# Substitutions in a minibinder against GlcG

The target is the GlcG protein from Pseudomonadota.

Target sequence: MSDRNSVSDVYLRPQITLSAAKKIIAAALNAAKESNLSLSVAVVDAAGDLTAFERSDRASGVTIDVALAKARTAARLQAPSKLFEDFINSGLNSFLATPGVTPLQGGVPVVVDGQVIGAVGVSGASGEEDNAIATRAAAAL

Starting binder sequence: SEAERRRRILEAMVRIADDIADDVAEAGGGSEAAREEGRVLRRNALRTLLVFFAERFGDDPEFIRYVREQLR

Structure prediction before any mutation:
Amino acid sequence: MSDRNSVSDVYLRPQITLSAAKKIIAAALNAAKESNLSLSVAVVDAAGDLTAFERSDRASGVTIDVALAKARTAARLQAPSKLFEDFINSGLNSFLATPGVTPLQGGVPVVVDGQVIGAVGVSGASGEEDNAIATRAAAAL
Amino acid sequence: SEAERRRRILEAMVRIADDIADDVAEAGGGSEAAREEGRVLRRNALRTLLVFFAERFGDDPEFIRYVREQLR
């Protein structure tokens, strides 16, 4: 391939497939079952757009939008949403006004070959439980 | 003081990034693949936090040097 142009009008970025998203959701729900938790699990692509979603029968309706928001936050940050929760808790409350970012742990990027291809968000338990499950699920591929 | 506050925030940023790497590595059983994923997410986290730091505190020369060291 010619190195004529290291900058061009387009760039390529990998995106998660539906098949991969389903594996991640299954891993999250299996981990939830081990701890008798009822959760919503959302997987978004690298742009933050919803790819797949599942909710346990007993997970409350609020968990739907929160799981999606956590996943989108992780995709946009290219990093776990916990970073933003921890950053605000270090004393920078004005950053609660940052658009498009939800400062709640439980969103984790899915990384393949060193690249973020999407993210998973989990809601329905404690923040720490949500984050642990999301972290484990993101590693399921 | 403001200088003490900035230093404390920079230290928190590195701690946050290190904790992310540790969590990811632990979730993958400490395998080399999991450690590499942790390093990727650590780098991404630190870059994001540094954007927020710059938004709040501007172009501090000590901050810029610190950033370059952490992103090596």

All structures and binding outcomes here were predicted from modelled complexes, and none was measured.

## Contacts along helices 1 and 2

The first design combined Asp23→Gln and Phe53→Lys. In the binder, Asp23 on helix 1 grazed the target's Asn131 and Thr135, while Phe53 on helix 2 brushed its Phe87. Predicted binding was weaker than for the parent sequence, meaning the best design so far. Gln23 added only a faint contact with the target's Lys82, Lys53 found no steady partner, and the binder lost its hold on the target's Leu77. A charge beside an aromatic patch may have been unfavorable, but neither substitution was tested alone.

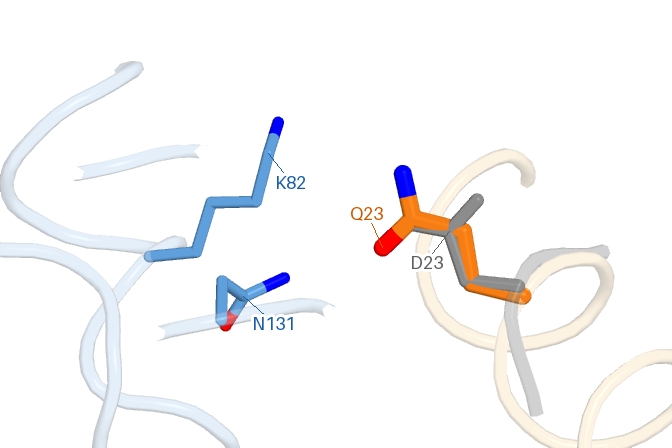
Asp23→Gln near the target's Lys82 and Asn131, with the old side chain in gray, the new one in orange and target residues in blue. Dashes in these pictures mark polar contacts in a single prediction; some don't hold up in repeat predictions, and the text doesn't count them.

Next came Asn44→Asp and Leu49→Tyr, both on helix 2. Asn44 had hydrogen-bonded to the backbone of the target's Gln78, and Leu49 lay against its Leu83 and Phe87. This variant was predicted to associate far less readily than the parent sequence. No reliable bound arrangement emerged. Aspartate lacks the amide hydrogen-bond donor of asparagine, and tyrosine is bulkier and more polar than leucine, so either could have disrupted the fit.

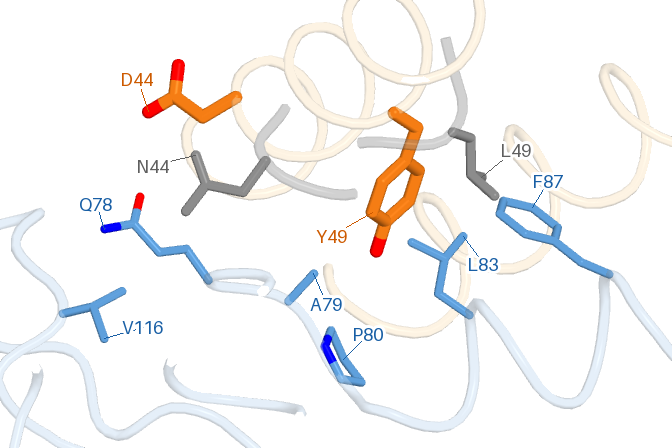
Leu49→Tyr and Asn44→Asp, with target residues including Gln78, Leu83 and Phe87.

The following design carried Arg5→Asp, Leu41→Gln and Glu55→Arg. Arg5 had only skimmed the target's Leu92, and Glu55 had no lasting contact, while Leu41 sat on the target's Pro80, Pro109 and Val111. With these substitutions, the binder was expected to bind much worse. The model could not place it with confidence. A polar amide on that nonpolar patch is a plausible cause, although the two charge reversals may have contributed.

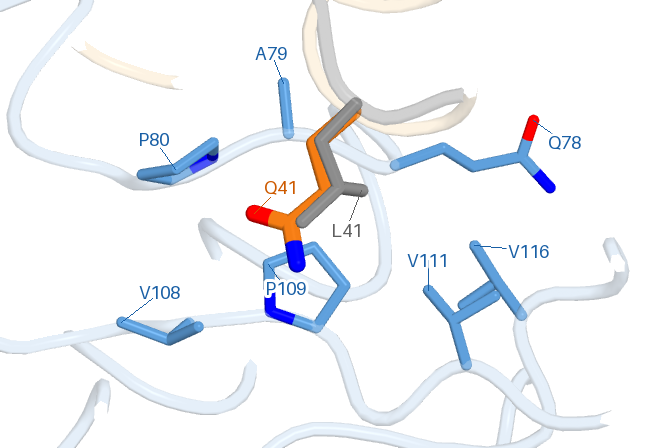
Leu41→Gln beside the target's Pro80, Pro109 and Val111.

Ile16→Arg, Asn44→Thr and Phe52→Lys were then made together. Ile16 had rested on the target's Leu83, Asp86 and Phe87, Asn44 bonded to its Gln78 backbone, and Phe52 nestled among its Leu77, Phe84, Phe87 and Phe95. Predicted affinity fell sharply, and again there was no trustworthy bound structure. Burying a lysine among phenylalanines would probably be costly, but the other substitutions also altered interface residues.

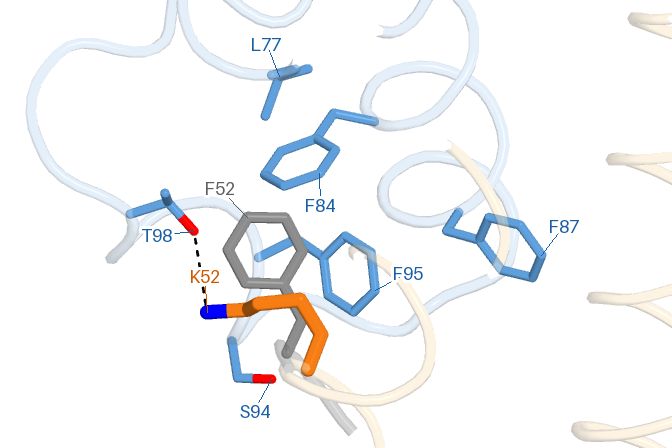
Phe52→Lys among the target's Leu77, Phe84, Phe87 and Phe95.

Ile16→Ala, by itself, shortened the helix 1 side chain that touched the target's Leu83, Asp86 and Phe87. The substitution improved predicted affinity and entered the parent sequence. Ala16 retained only the Asp86 contact, so the contacts alone do not explain the gain. Alanine favors helices, and a small residue may have sat more comfortably against the target here.

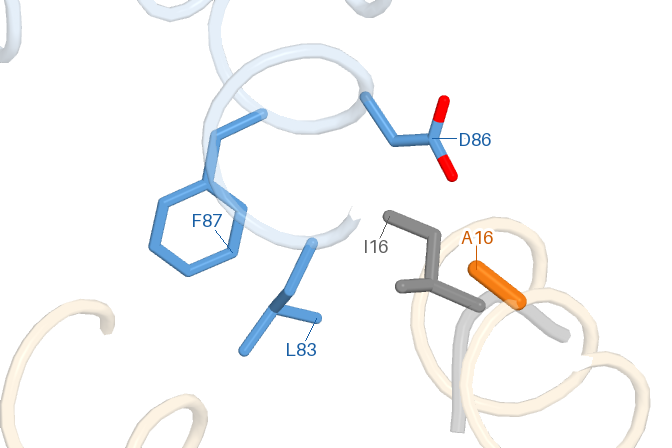
Ile16→Ala facing the target's Leu83, Asp86 and Phe87.

## Helix 2 at the target's strand and around Asp86

Asp23→Asn was paired with Glu37→Tyr. Asp23 now just reached the target's Thr135, and Glu37, on helix 2, leaned on the strand residue Val111 of the target. Binding after these substitutions was predicted to be weaker. Yet Tyr37 hydrogen-bonded to the target's backbone at Pro109, Val111 and Ala138 and also touched Ala139, while Asn23 stayed peripheral. The richer contacts do not account for the loss, which could have come from either position.

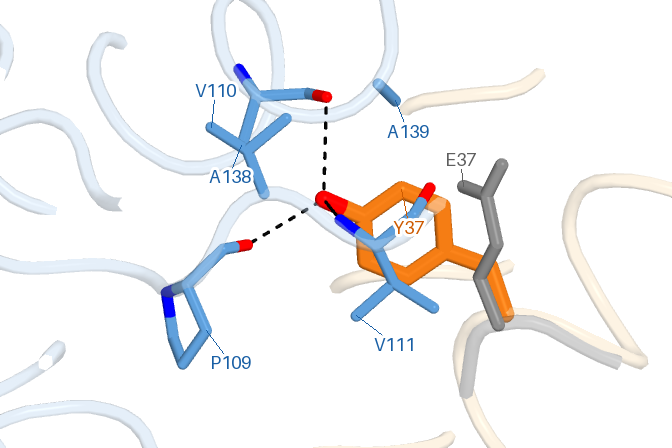
Glu37→Tyr with the target's Pro109, Val111, Ala138 and Ala139.

Another design joined Ala12→Glu with Glu37→His. Ala12, on helix 1, had no steady partner, and Glu37 still rested on the target's Val111. The variant was predicted to associate more readily, and both substitutions were kept. His37 hydrogen-bonded to the target's Pro109 backbone and lay against Val111 and Ala138, while Glu12 grazed the target's Ser90. The binder's contacts with the target's Leu77 disappeared. A neutral ring may suit this nonpolar spot better than a carboxylate, though the credit cannot be assigned to histidine alone.

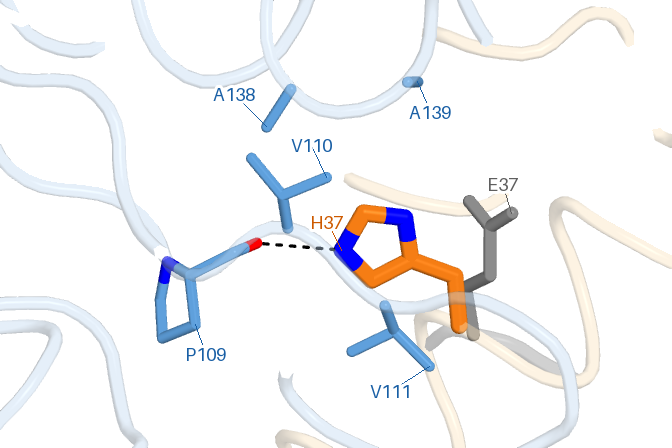
Glu37→His with the target's Pro109, Val111 and Ala138.

Asp19→Ser, Ala45→Tyr and Val67→Ile followed, one on each of the binder's three helices. Of the old residues, only Ala45 had a steady target contact, with Leu83. With this set, the binder was expected to bind better, and all three were carried forward. Tyr45 stayed on Leu83 and added a hydrogen bond to the target's Asp86, pairing a ring with a nonpolar neighbor and a hydroxyl with an acid. That is the most visible explanation, but Ser19 and Ile67, still without steady target contacts, could have helped indirectly.

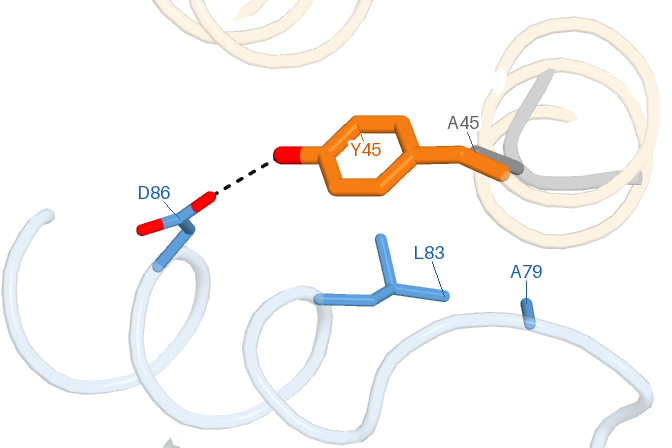
Ala45→Tyr beside the target's Ala79, Leu83 and Asp86.

Glu36→Asp and Leu41→Lys were tried on this new parent sequence. Glu36 had touched the target's Gly114 in a loop, and Leu41 covered its Pro80 and Pro109. Computed affinity dropped steeply, and no convincing complex formed. Proline rings offer nothing to offset a lysine's charge, which makes position 41 the likelier culprit, although the shorter Asp36 was not tested separately.

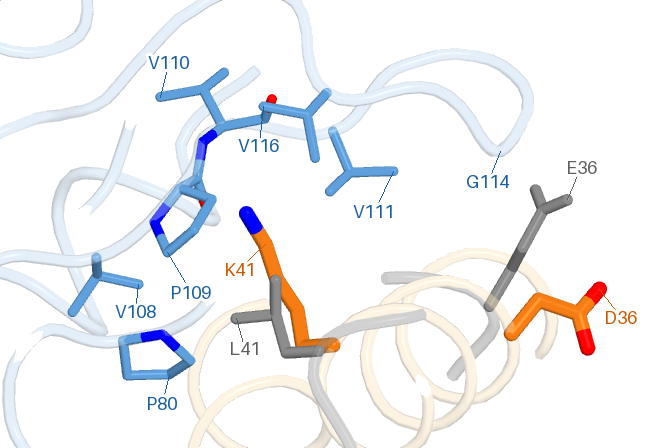
Leu41→Lys and Glu36→Asp, laid onto the parent sequence's pose, near the target's Pro80, Pro109 and Gly114.

Tyr45→Arg alone replaced the ring that lay on the target's Leu83 and hydrogen-bonded to its Asp86. This greatly weakened predicted affinity. Arg45 kept the Leu83 contact and even formed a salt bridge with Asp86, although the binder's Asn44 lost touch with the target's Ala79. The inference is that tyrosine's rigid, largely nonpolar shape was worth more here than a charge pair.

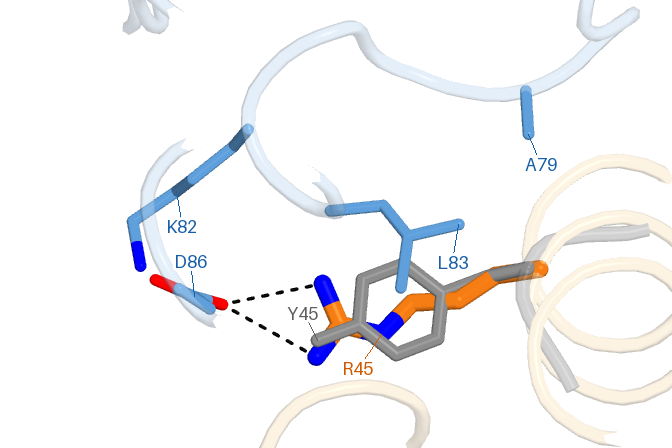
Tyr45→Arg with the target's Lys82, Leu83 and Asp86.

## The strand, the prolines and the aromatic patch

His37→Val was combined with Phe53→Leu. His37 had bonded to the target's Pro109 backbone and touched its Val110, Val111 and Ala138, while Phe53 now lay on its Leu92. Modelled binding was weaker than for the parent sequence. Val37 reached only Val111, Leu53 shifted to the target's Phe87 and Phe95, and the binder's Leu41 slipped off the target's Pro80. The smaller side chains may have let helix 2 settle differently, but their effects could not be separated.

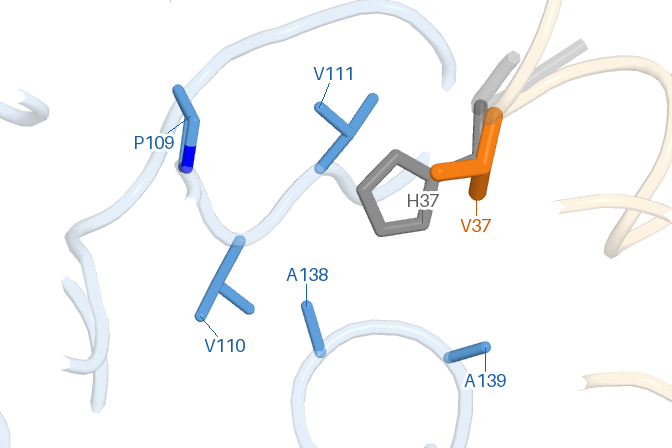
His37→Val with the target's Pro109, Val111 and Ala138.

His37→Val was also tried with Leu49→Phe, changing the histidine at the target's strand and the leucine resting on its Phe87. This variant was predicted to associate much less readily. Val37 again touched only Val111. Phe49 stayed on Phe87, but the binder's Phe52 lost contact with the target's Thr98. Since the loss exceeded that of the previous design, crowding by a ring at position 49 is plausible, and it would also fit the earlier tyrosine result.

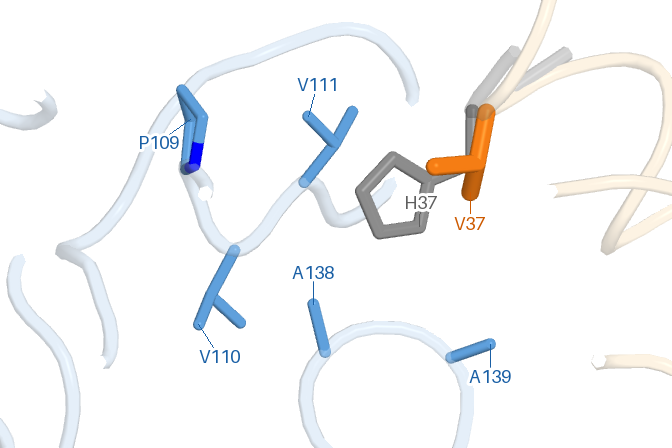
His37→Val, from the design with Leu49→Phe, near the target's Pro109, Val111 and Ala138.

Leu41→His and Phe53→Tyr altered the leucine on the target's Pro80 and Pro109 and the phenylalanine on its Leu92. With both made, the binder was expected to bind far worse. His41 touched the target's Pro109 and Val111 but left Pro80, Tyr53 only brushed the target's Phe95, and the binder's His37 lost its backbone hydrogen bond. Both substitutions brought polar atoms to nonpolar surfaces, which may explain the result.

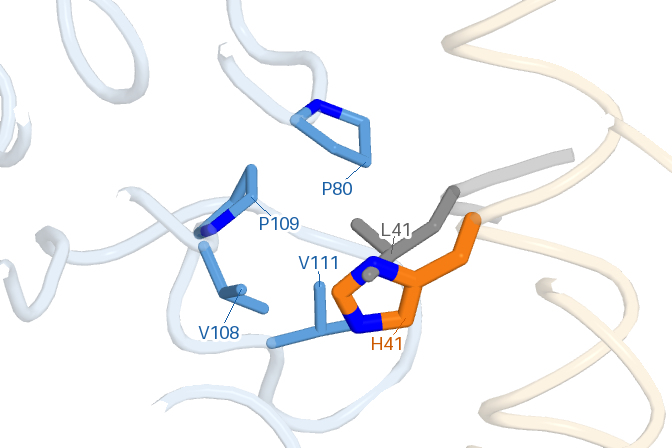
Leu41→His beside the target's Pro80, Pro109 and Val111.

Ala16→Arg, Leu41→Ile and Thr48→Asp came next. Ala16 had lightly touched the target's Lys82 and Asp86, Leu41 sat on the two prolines, and Thr48 lay against the target's Leu83. Predicted affinity fell a long way. Ile41 preserved both proline contacts, so suspicion falls more on the new charges. Arg16 formed a salt bridge with Asp86 but approached the like-charged Lys82, and Asp48 put a carboxylate against Leu83.

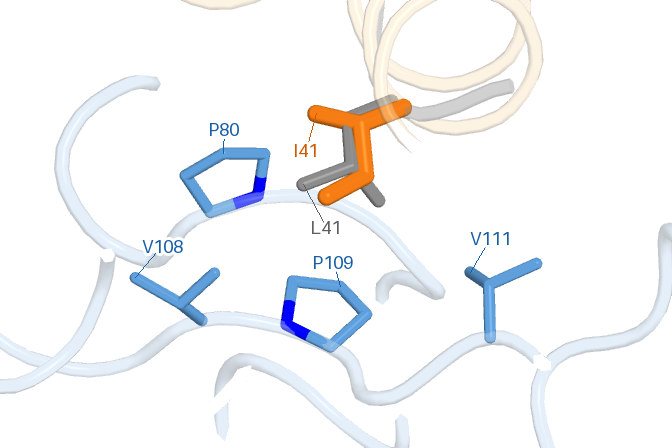
Leu41→Ile with the target's Pro80 and Pro109.

Leu41→Gln was then made alone, again replacing the leucine over the target's Pro80 and Pro109. It weakened predicted affinity. Gln41 hydrogen-bonded to the Pro109 backbone but gave up the packing against both prolines, and the binder's Ile20 also lost Pro80. The hydrogen bond apparently did not repay the loss of nonpolar contact, in line with the other designs that had a polar residue here.

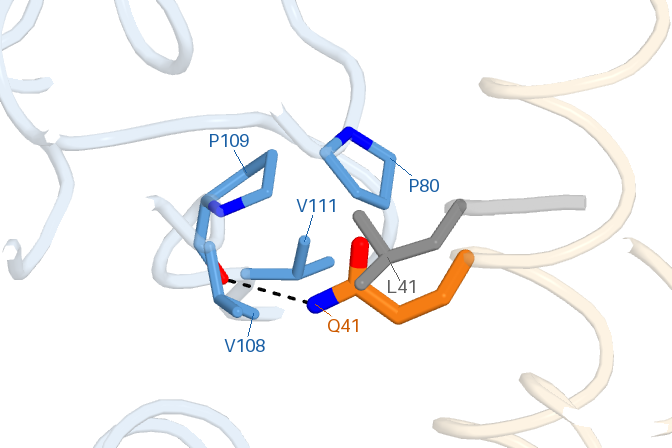
Leu41→Gln as a single substitution, near the target's Pro80 and Pro109.

His37→Thr, also alone, removed the ring that bonded to the target's Pro109 backbone and touched its Val110, Val111 and Ala138. Predicted binding was about the same, and the parent sequence was retained. Thr37 contacted only Val111, which the binder's Leu41 also regained. Histidine's extra contacts therefore seem dispensable, suggesting that the losses in the Val37 designs may have owed more to the accompanying substitutions.

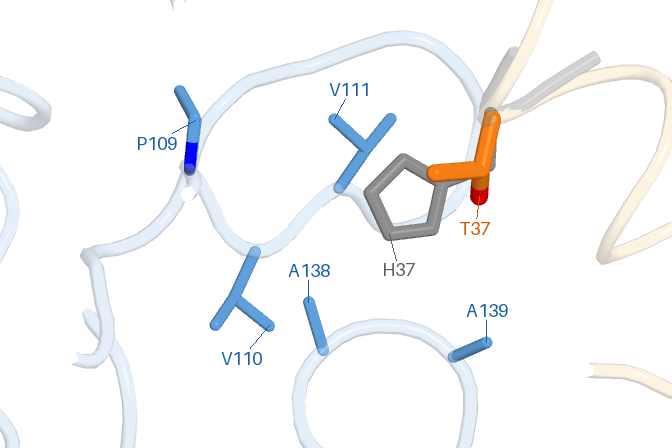
His37→Thr with the target's Pro109, Val111 and Ala138.

## The complete interface

The best design carried Ala12→Glu, Ile16→Ala, Asp19→Ser, Glu37→His, Ala45→Tyr and Val67→Ile. It was predicted to bind far better than the starting binder, with a confidently modelled interface.

Final binder sequence: SEAERRRRILEEMVRAADSIADDVAEAGGGSEAAREHGRVLRRNYLRTLLVFFAERFGDDPEFIRYIREQLR

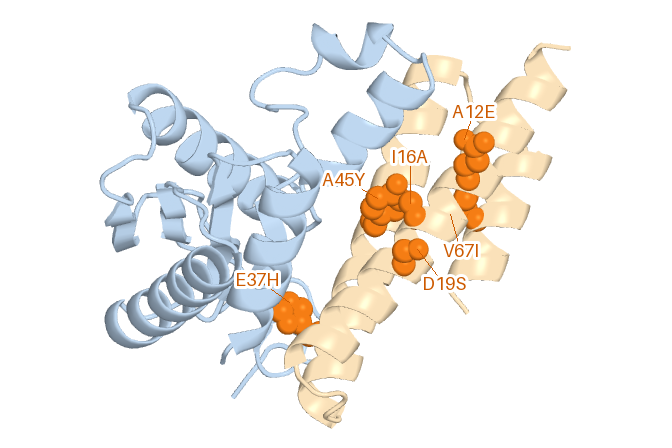
The whole final complex, with the target in pale blue, the binder in pale orange and side chains that differ from the start as orange spheres.

The predictions favor a mostly nonpolar face on binder helix 2. The clearest preferences, each backed by a single substitution, were leucine at 41 over the target's Pro80 and Pro109, tyrosine at 45 against its Leu83 and Asp86, and a small residue at 16 on helix 1. At 37, histidine and threonine served about equally.

On less direct evidence, the predictions favor keeping Asn44 for the target's Gln78 backbone, Leu49 for its Phe87, Phe52 for the cluster of Phe84, Phe87 and Phe95, and Phe53 for its Leu92. Binder residues Ile9, Met13, Ile20, Val24, Ala27, Val40, Arg56 and Phe57 also lined the interface but were never varied.

The models argue against polar or charged residues at binder position 41 and arginine at 45. More tentatively, they disfavor charges at 16, 48, 52 and 53, and aromatic rings at 49. On this target, a new salt bridge or hydrogen bond was not enough to improve predicted binding when it replaced a well-fitting nonpolar group.